Mutational analysis of a minibinder against a response regulator

The starting design is a 64-residue minibinder that lays two helices against a response regulator transcription factor from Gammaproteobacteria. All structures here are modeled, and every effect on binding is a prediction drawn from them, not a measurement.

Target sequence: MKPPLIYVLDDDDSVRIALDSYIRCLGFNVETFSSGRQLLASAHLVEVSCVISDVQMPAMNGFDVLAALQQMQPPVPVILLTAFFEDCLKRKALALGATAFLSKPFSSAEMLKALEAVL

Starting design: NKEAEELLAFVFDVFLKLYKSIDEYFKKKGIKTEEGRKEKKESKQILRSIFMLLKDEIEKLANQ

This is the structural model for those sequences.
Amino acid sequence: MKPPLIYVLDDDDSVRIALDSYIRCLGFNVETFSSGRQLLASAHLVEVSCVISDVQMPAMNGFDVLAALQQMQPPVPVILLTAFFEDCLKRKALALGATAFLSKPFSSAEMLKALEAVL
Amino acid sequence: NKEAEELLAFVFDVFLKLYKSIDEYFKKKGIKTEEGRKEKKESKQILRSIFMLLKDEIEKLANQ
Repeated sequence: MKPPLIYVLDDDDSVRIALDSYIRCLGFNVETFSSGRQLLASAHLVEVSCVISDVQMPAMNGFDVLAALQQMQPPVPVILLTAFFEDCLKRKALALGATAFLSKPFSSAEMLKALEAVL
Repeated sequence: NKEAEELLAFVFDVFLKLYKSIDEYFKKKGIKTEEGRKEKKESKQILRSIFMLLKDEIEKLANQ
């Protein structure tokens, strides 16, 4: 009955706002973060159904966030977004436990498919 | 409202592609001056404003 909670992490304000708007439109609850530290310290982390995270961020990148979330019990599903897509990075992300690894710009259809695979 | 969801998905897709195109334009031009960085920032701000305007209008139509 309660909509799933989706965390969105991106240090670009405009991309973060667009994702927030679209994912809420799909019927999910959303919390947004500009840094991985804020996300990992958040009050509702144990309730989150999926984290959507940018890879290219200062200080704590998306792979660092993935590793932290995979240490949780149960592990938190993670969708990574990258400005620099390479097949080897995708294989690395999936081997580390990411649910999906999407190239920016991704389509709404790609995001919906990735969310459906998690939820 | 399914029609509103489809329209917002379209607007979101267009937004992301145009946002990336702004980055590519300024990267290709090699603009490193403060004026060039300001122009890039202003272009992104305009696109964000258009996205939010369209999103708000779509939501209004969905709630009528």

The binder's first helix makes most of the contacts. Its Phe12 sits among target Ala18, Leu19, Tyr22, Phe106 and Ser108, with binder Phe15 and Leu16 packed nearby. Binder Asp13 hydrogen-bonds to target Ser108, and binder Tyr19 to target Asp12. From the second helix, Arg48, Phe51, Met52 and Lys55 meet the target helix between Ser14 and Ser21. Each mutant is made from the working design, the best so far, and compared with it.

1. Mutating binder Asp13 to Met and Lys17 to Arg sends computed binding sharply down. Asp13 hydrogen-bonds to both the side chain and backbone of target Ser108, whereas Lys17 only grazes target Pro105. The mutant cannot be placed reliably, so its contacts are unknown, but methionine is a poor acceptor and losing those bonds is the likelier cause.

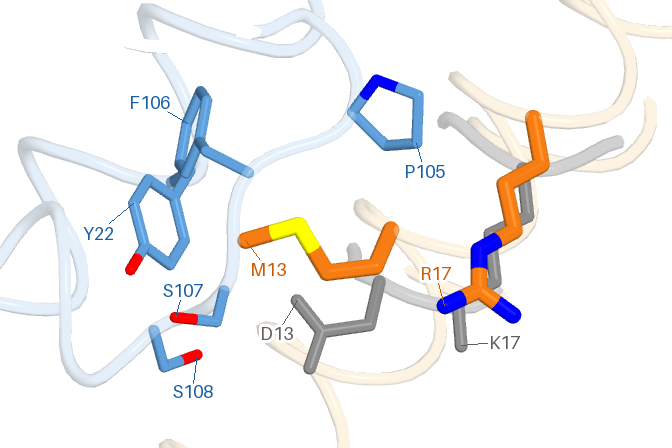
Binder Asp13 to Met and Lys17 to Arg near target Tyr22 and Pro105 to Ser108, with old side chains gray, new ones orange and target residues blue. The close-ups each come from a single predicted structure, whose polar contacts are dashed; the text follows the consensus of the predictions, so the two can differ.

2. With binder Leu8 to His and Arg48 to Gln, computed binding goes down. His8 keeps leucine's contact with target Cys25, adds target Tyr22 and hydrogen-bonds to target Ser21. Gln48 preserves arginine's packing and hydrogen bond at target Ser14. The contacts do not explain the decline, though partly burying a polar histidine may carry a cost.

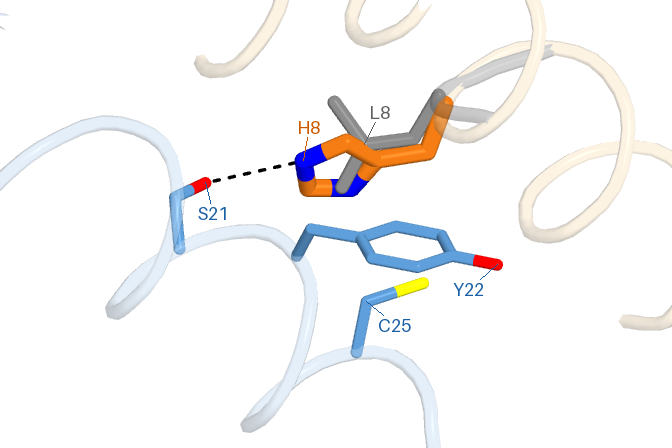
Binder Leu8 to His beside target Ser21, Tyr22 and Cys25.

3. Binder Lys44 to Asn, paired with Phe51 to Trp, lowers computed binding. Position 44 is peripheral before and after. Trp51 retains target Ala18 and Ser21, reaches target Tyr22 and hydrogen-bonds to Ser21. Neighboring contacts shift, however: binder Glu5 leaves target Cys25 and binder Ala9 leaves Tyr22, while binder Leu8 gains Tyr22. The larger ring may disturb the fit.

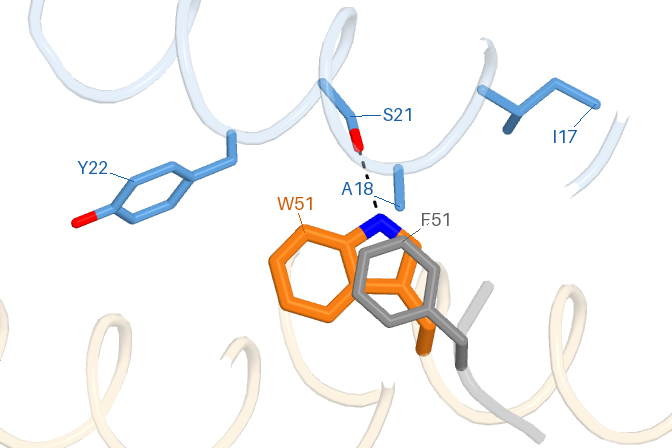
Binder Phe51 to Trp with target Ile17, Ala18, Ser21 and Tyr22.

4. Computed binding goes down steeply for binder Glu5 to Lys with Lys44 to Leu. Lys5 rests on target Cys25 as glutamate does, Leu44 remains marginal near target Ser14, and binder Met52 loses target Ile17. These modest changes hardly account for the drop. Charge may matter, since one mutation reverses a charge and the other removes a cation near target Asp12.

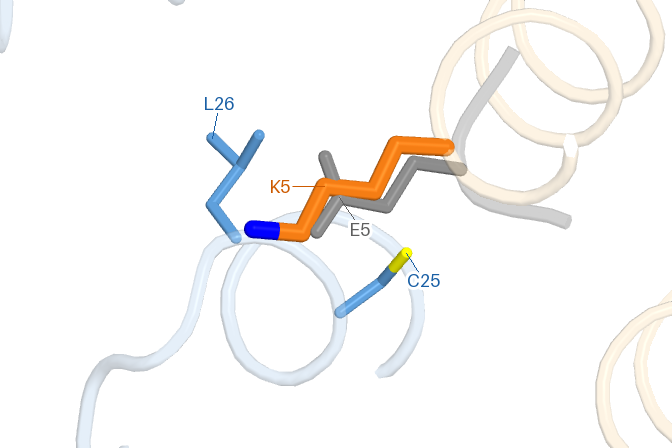
Binder Glu5 to Lys next to target Cys25 and Leu26.

5. The mutant carrying binder Arg48 to Leu and Phe51 to Val shows a large fall in computed binding, and no dependable bound structure emerges. Leucine cannot reproduce arginine's hydrogen bond to target Ser14, and valine is probably too short to cover target Ala18 and Ser21 as the ring does. Either change could loosen the second helix.

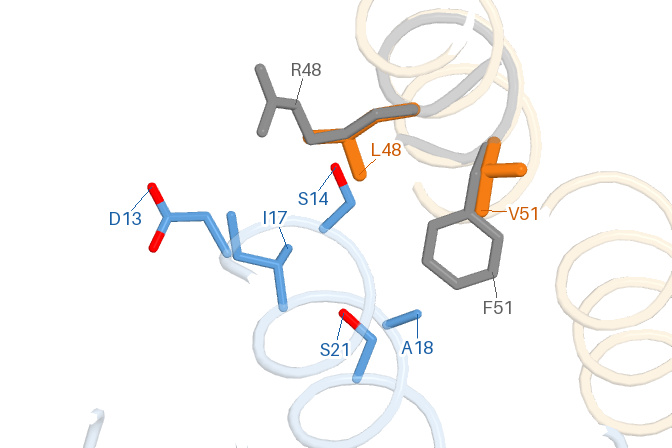
Binder Arg48 to Leu and Phe51 to Val facing target Asp13, Ser14, Ile17, Ala18 and Ser21.

6. Changing binder Lys17 to His and Lys55 to Asn brings computed binding down. His17, like lysine, just brushes target Pro105. Asn55 trades packing on target Ser21 for a hydrogen bond to it, and binder Glu5 loses target Cys25. A bond that competes with water may be worth less here than lysine's long chain.

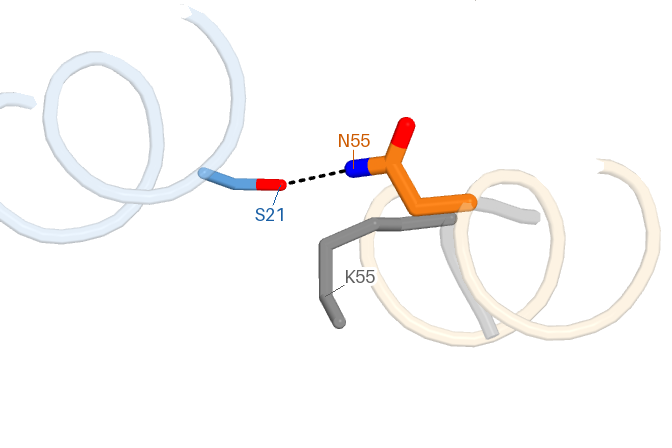
Binder Lys55 to Asn at target Ser21.

7. When binder Leu8 becomes Lys and Leu16 becomes Arg, computed binding goes far down. In the working design the leucines lie against target Cys25 and Phe106, respectively. The mutant's position on the target is uncertain, plausibly because charged groups are expensive to bury against these nonpolar side chains.

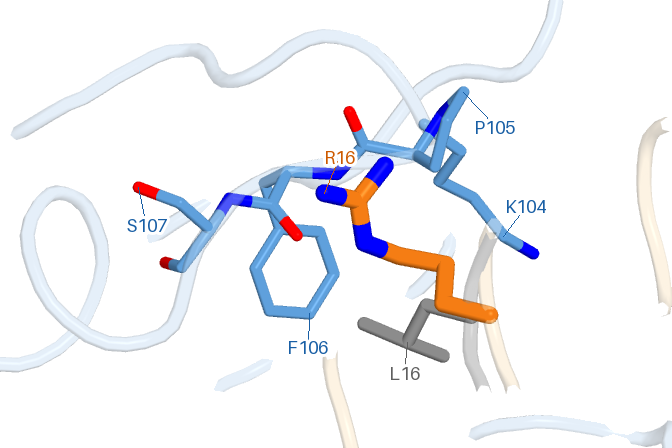
Binder Leu16 to Arg, overlaid on the earlier design's pose, near target Lys104, Pro105, Phe106 and Ser107.

8. Binder Tyr19 to Leu and Lys55 to Gly together reduce computed binding. Tyr19 packs against target Asp12, Ser14 and Val15 and hydrogen-bonds to Asp12, but leucine keeps only Ser14. Gly55 gives up target Ser21 and may also weaken its helix. A new salt bridge from binder Lys44 to target Asp12 apparently does not compensate.

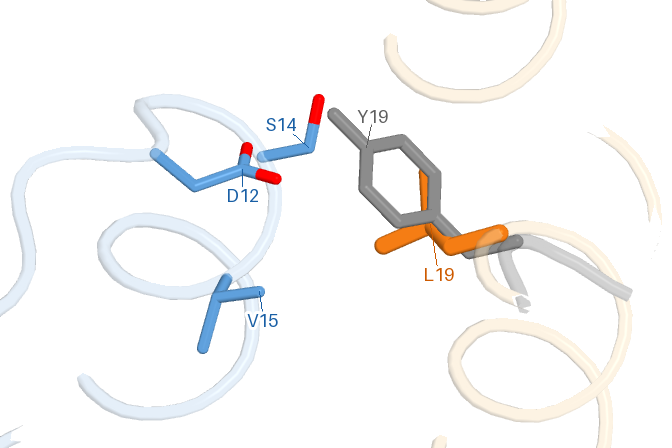
Binder Tyr19 to Leu beside target Asp12, Ser14 and Val15.

9. A large drop in computed binding follows binder Ala9 to Leu with Phe12 to Leu. The modeled complex is too uncertain to show new contacts. Leucine may underfill the central pocket that Phe12 occupies, while at position 9 it may crowd target Tyr22, which even the small alanine touches.

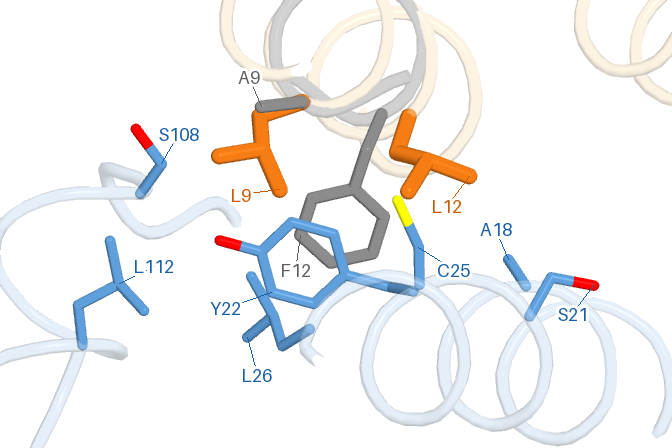
Binder Phe12 to Leu and Ala9 to Leu with target Ala18, Ser21, Tyr22, Cys25, Leu26, Ser108 and Leu112.

10. With binder Ala9 to Gly and Lys20 to Ser, computed binding goes up. Gly9 exchanges alanine's packing on target Tyr22 for a backbone hydrogen bond to target Ser108, and Ser20 keeps lysine's contact with target Pro105. Binder Leu8 gains Tyr22, although binder Arg48 loses its hydrogen bond to target Ser14. Smaller residues may let the first helix settle closer. Both mutations enter the working design.

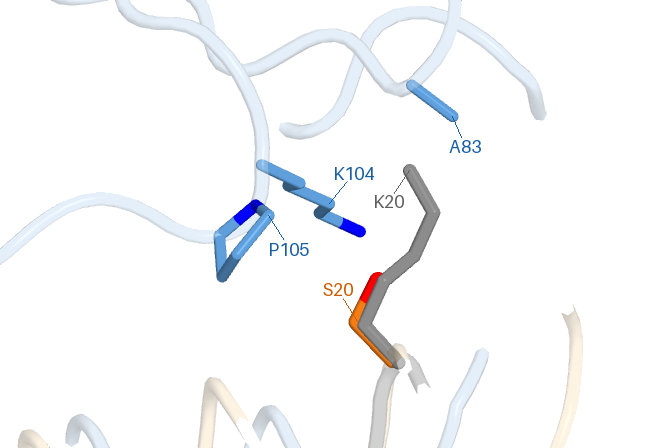
Binder Lys20 to Ser near target Ala83, Lys104 and Pro105.

11. Replacing binder Phe12 with Trp and Phe15 with Leu takes computed binding steeply down, leaving no trustworthy placement. Tryptophan may be too bulky for the pocket between target Tyr22 and Phe106, and leucine may cover target Ser14 and Ala18 less well than Phe15. Together with mutant 9, this suggests a pocket sized for phenylalanine.

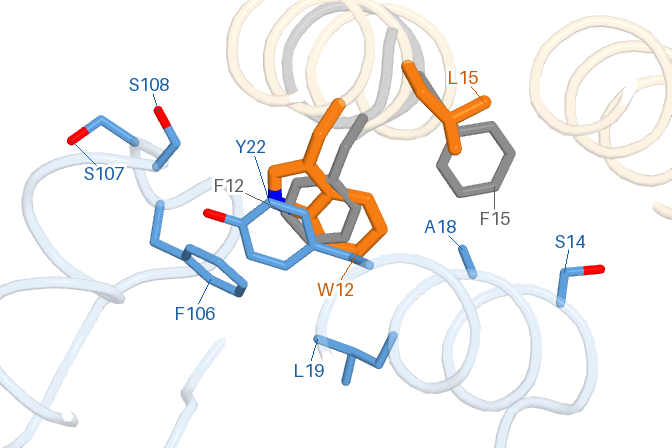
Binder Phe12 to Trp and Phe15 to Leu among target Ser14, Ala18, Leu19, Tyr22 and Phe106 to Ser108.

12. For binder Glu5 to Lys with Lys55 to Leu, computed binding goes down sharply. Glu5 now packs on target Cys25 and Leu26, whereas lysine only skims Leu26. Leu55 keeps target Ser21. Binder Leu8 loses target Tyr22 and binder Phe51 loses Ser21, although binder Arg48 and Met52 gain contacts. Lys5 is shared with mutant 4, which casts suspicion on it without isolating it.

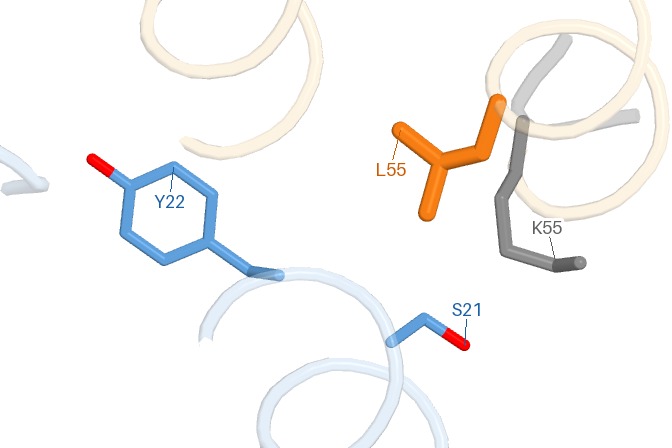
Binder Lys55 to Leu beside target Ser21 and Tyr22.

13. Binder Lys17 to Tyr and Tyr19 to Asn raise computed binding. Tyr17 touches target Pro105 more lightly than lysine does. Asn19 sheds the ring's packing but hydrogen-bonds to target Ser14 as well as Asp12. Binder Leu16 gains target Val15 and Ala18, and binder Phe12 gains target Ser107, while binder Asp13 loses packing on target Ser108. The compact amide probably suits this polar edge and leaves room for Leu16. The working design takes both mutations.

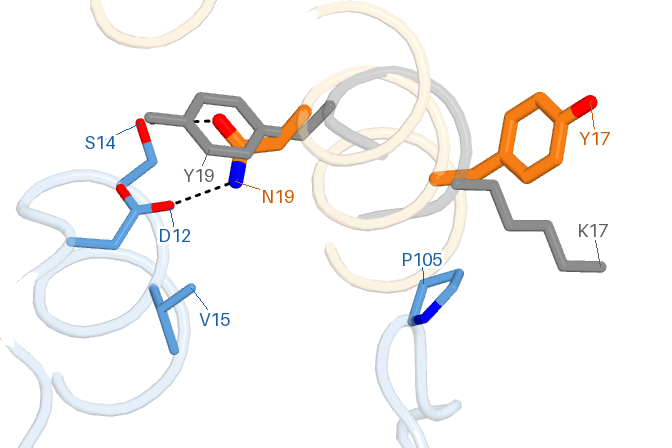
Binder Tyr19 to Asn and Lys17 to Tyr with target Asp12, Ser14, Val15 and Pro105.

14. Computed binding falls a long way with binder Glu5 to Met and Lys44 to Ala. Met5 preserves the packing on target Cys25 and Leu26, but Ala44 cannot make the salt bridge that Lys44 now forms with target Asp12. The contacts just gained by binder Phe12 and Leu16 also disappear. The broken bridge is a plausible cause, though losing the charge of Glu5 may contribute.

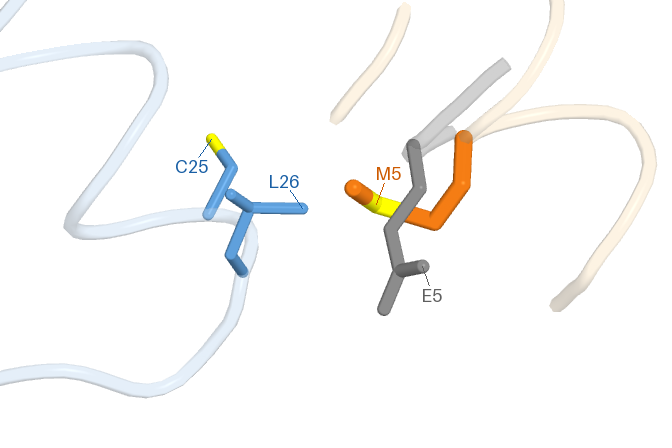
Binder Glu5 to Met against target Cys25 and Leu26.

15. Mutating binder Tyr17 to Leu and Phe51 to Ile drives computed binding far down. Neither new residue holds a lasting contact. Tyr17 has little to lose, but Phe51 spans target Ile17, Ala18 and Ser21, so isoleucine's shorter reach is the likelier problem. Binder Leu16 also loses target Val15 and Ala18, and binder Asn19 its bond to target Ser14.

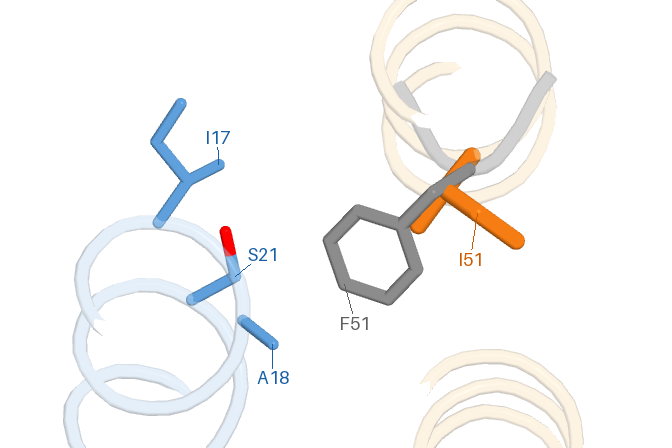
Binder Phe51 to Ile facing target Ile17, Ala18 and Ser21.

16. Binder Phe15 to Asn with Asn19 to Thr sends computed binding strongly down. Asn15 scarcely reaches target Ala18, where phenylalanine covers both it and target Ser14. Thr19, though polar, loses the hydrogen bonds to target Asp12 and Ser14, perhaps for lack of reach. Binder Leu8, Phe12 and Leu16 also shed contacts, suggesting a looser first helix.

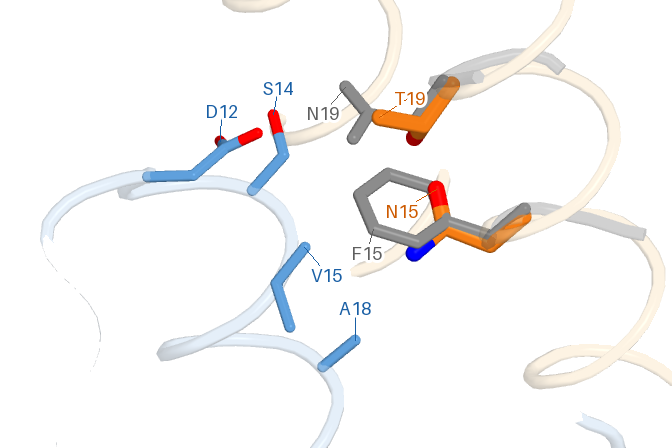
Binder Asn19 to Thr and Phe15 to Asn near target Asp12, Ser14, Val15 and Ala18.

The best design overall is mutant 13, which carries Ala9 to Gly, Lys17 to Tyr, Tyr19 to Asn and Lys20 to Ser. Its computed binding exceeds that of the start, and its interface is modeled with confidence.

Final design: NKEAEELLGFVFDVFLYLNSSIDEYFKKKGIKTEEGRKEKKESKQILRSIFMLLKDEIEKLANQ

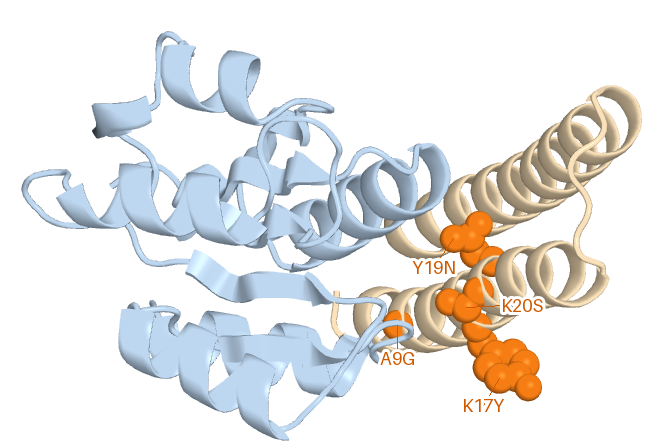
The final complex, with the target pale blue, the binder pale orange and side chains that differ from the start as orange spheres.

Because every mutation comes paired, the preferences of single positions remain inferences. The predictions favor a hydrophobic core: binder Phe12 between target Tyr22 and Phe106, Phe15 and Phe51 over target Ala18, Leu8 against target Tyr22 and Cys25, and Leu16 against target Val15 and Phe106. They disfavor resizing these rings or replacing these leucines with polar or charged residues.

Around that core, the predictions favor small residues at binder positions 9 and 20, together with well-placed polar partners: binder Asp13 and the Gly9 backbone for target Ser108, binder Asn19 for target Asp12 and Ser14, binder Lys44 for Asp12, and binder Arg48 for Ser14. Binder Glu5 and Lys55 are best retained, while Tyr17 contributes little direct contact. Binder Asp23 lies close to the like-charged target Asp12, a possible repulsion that remains untested. Above all, the predictions argue against giving up core packing or established polar pairs for an extra hydrogen bond at the rim.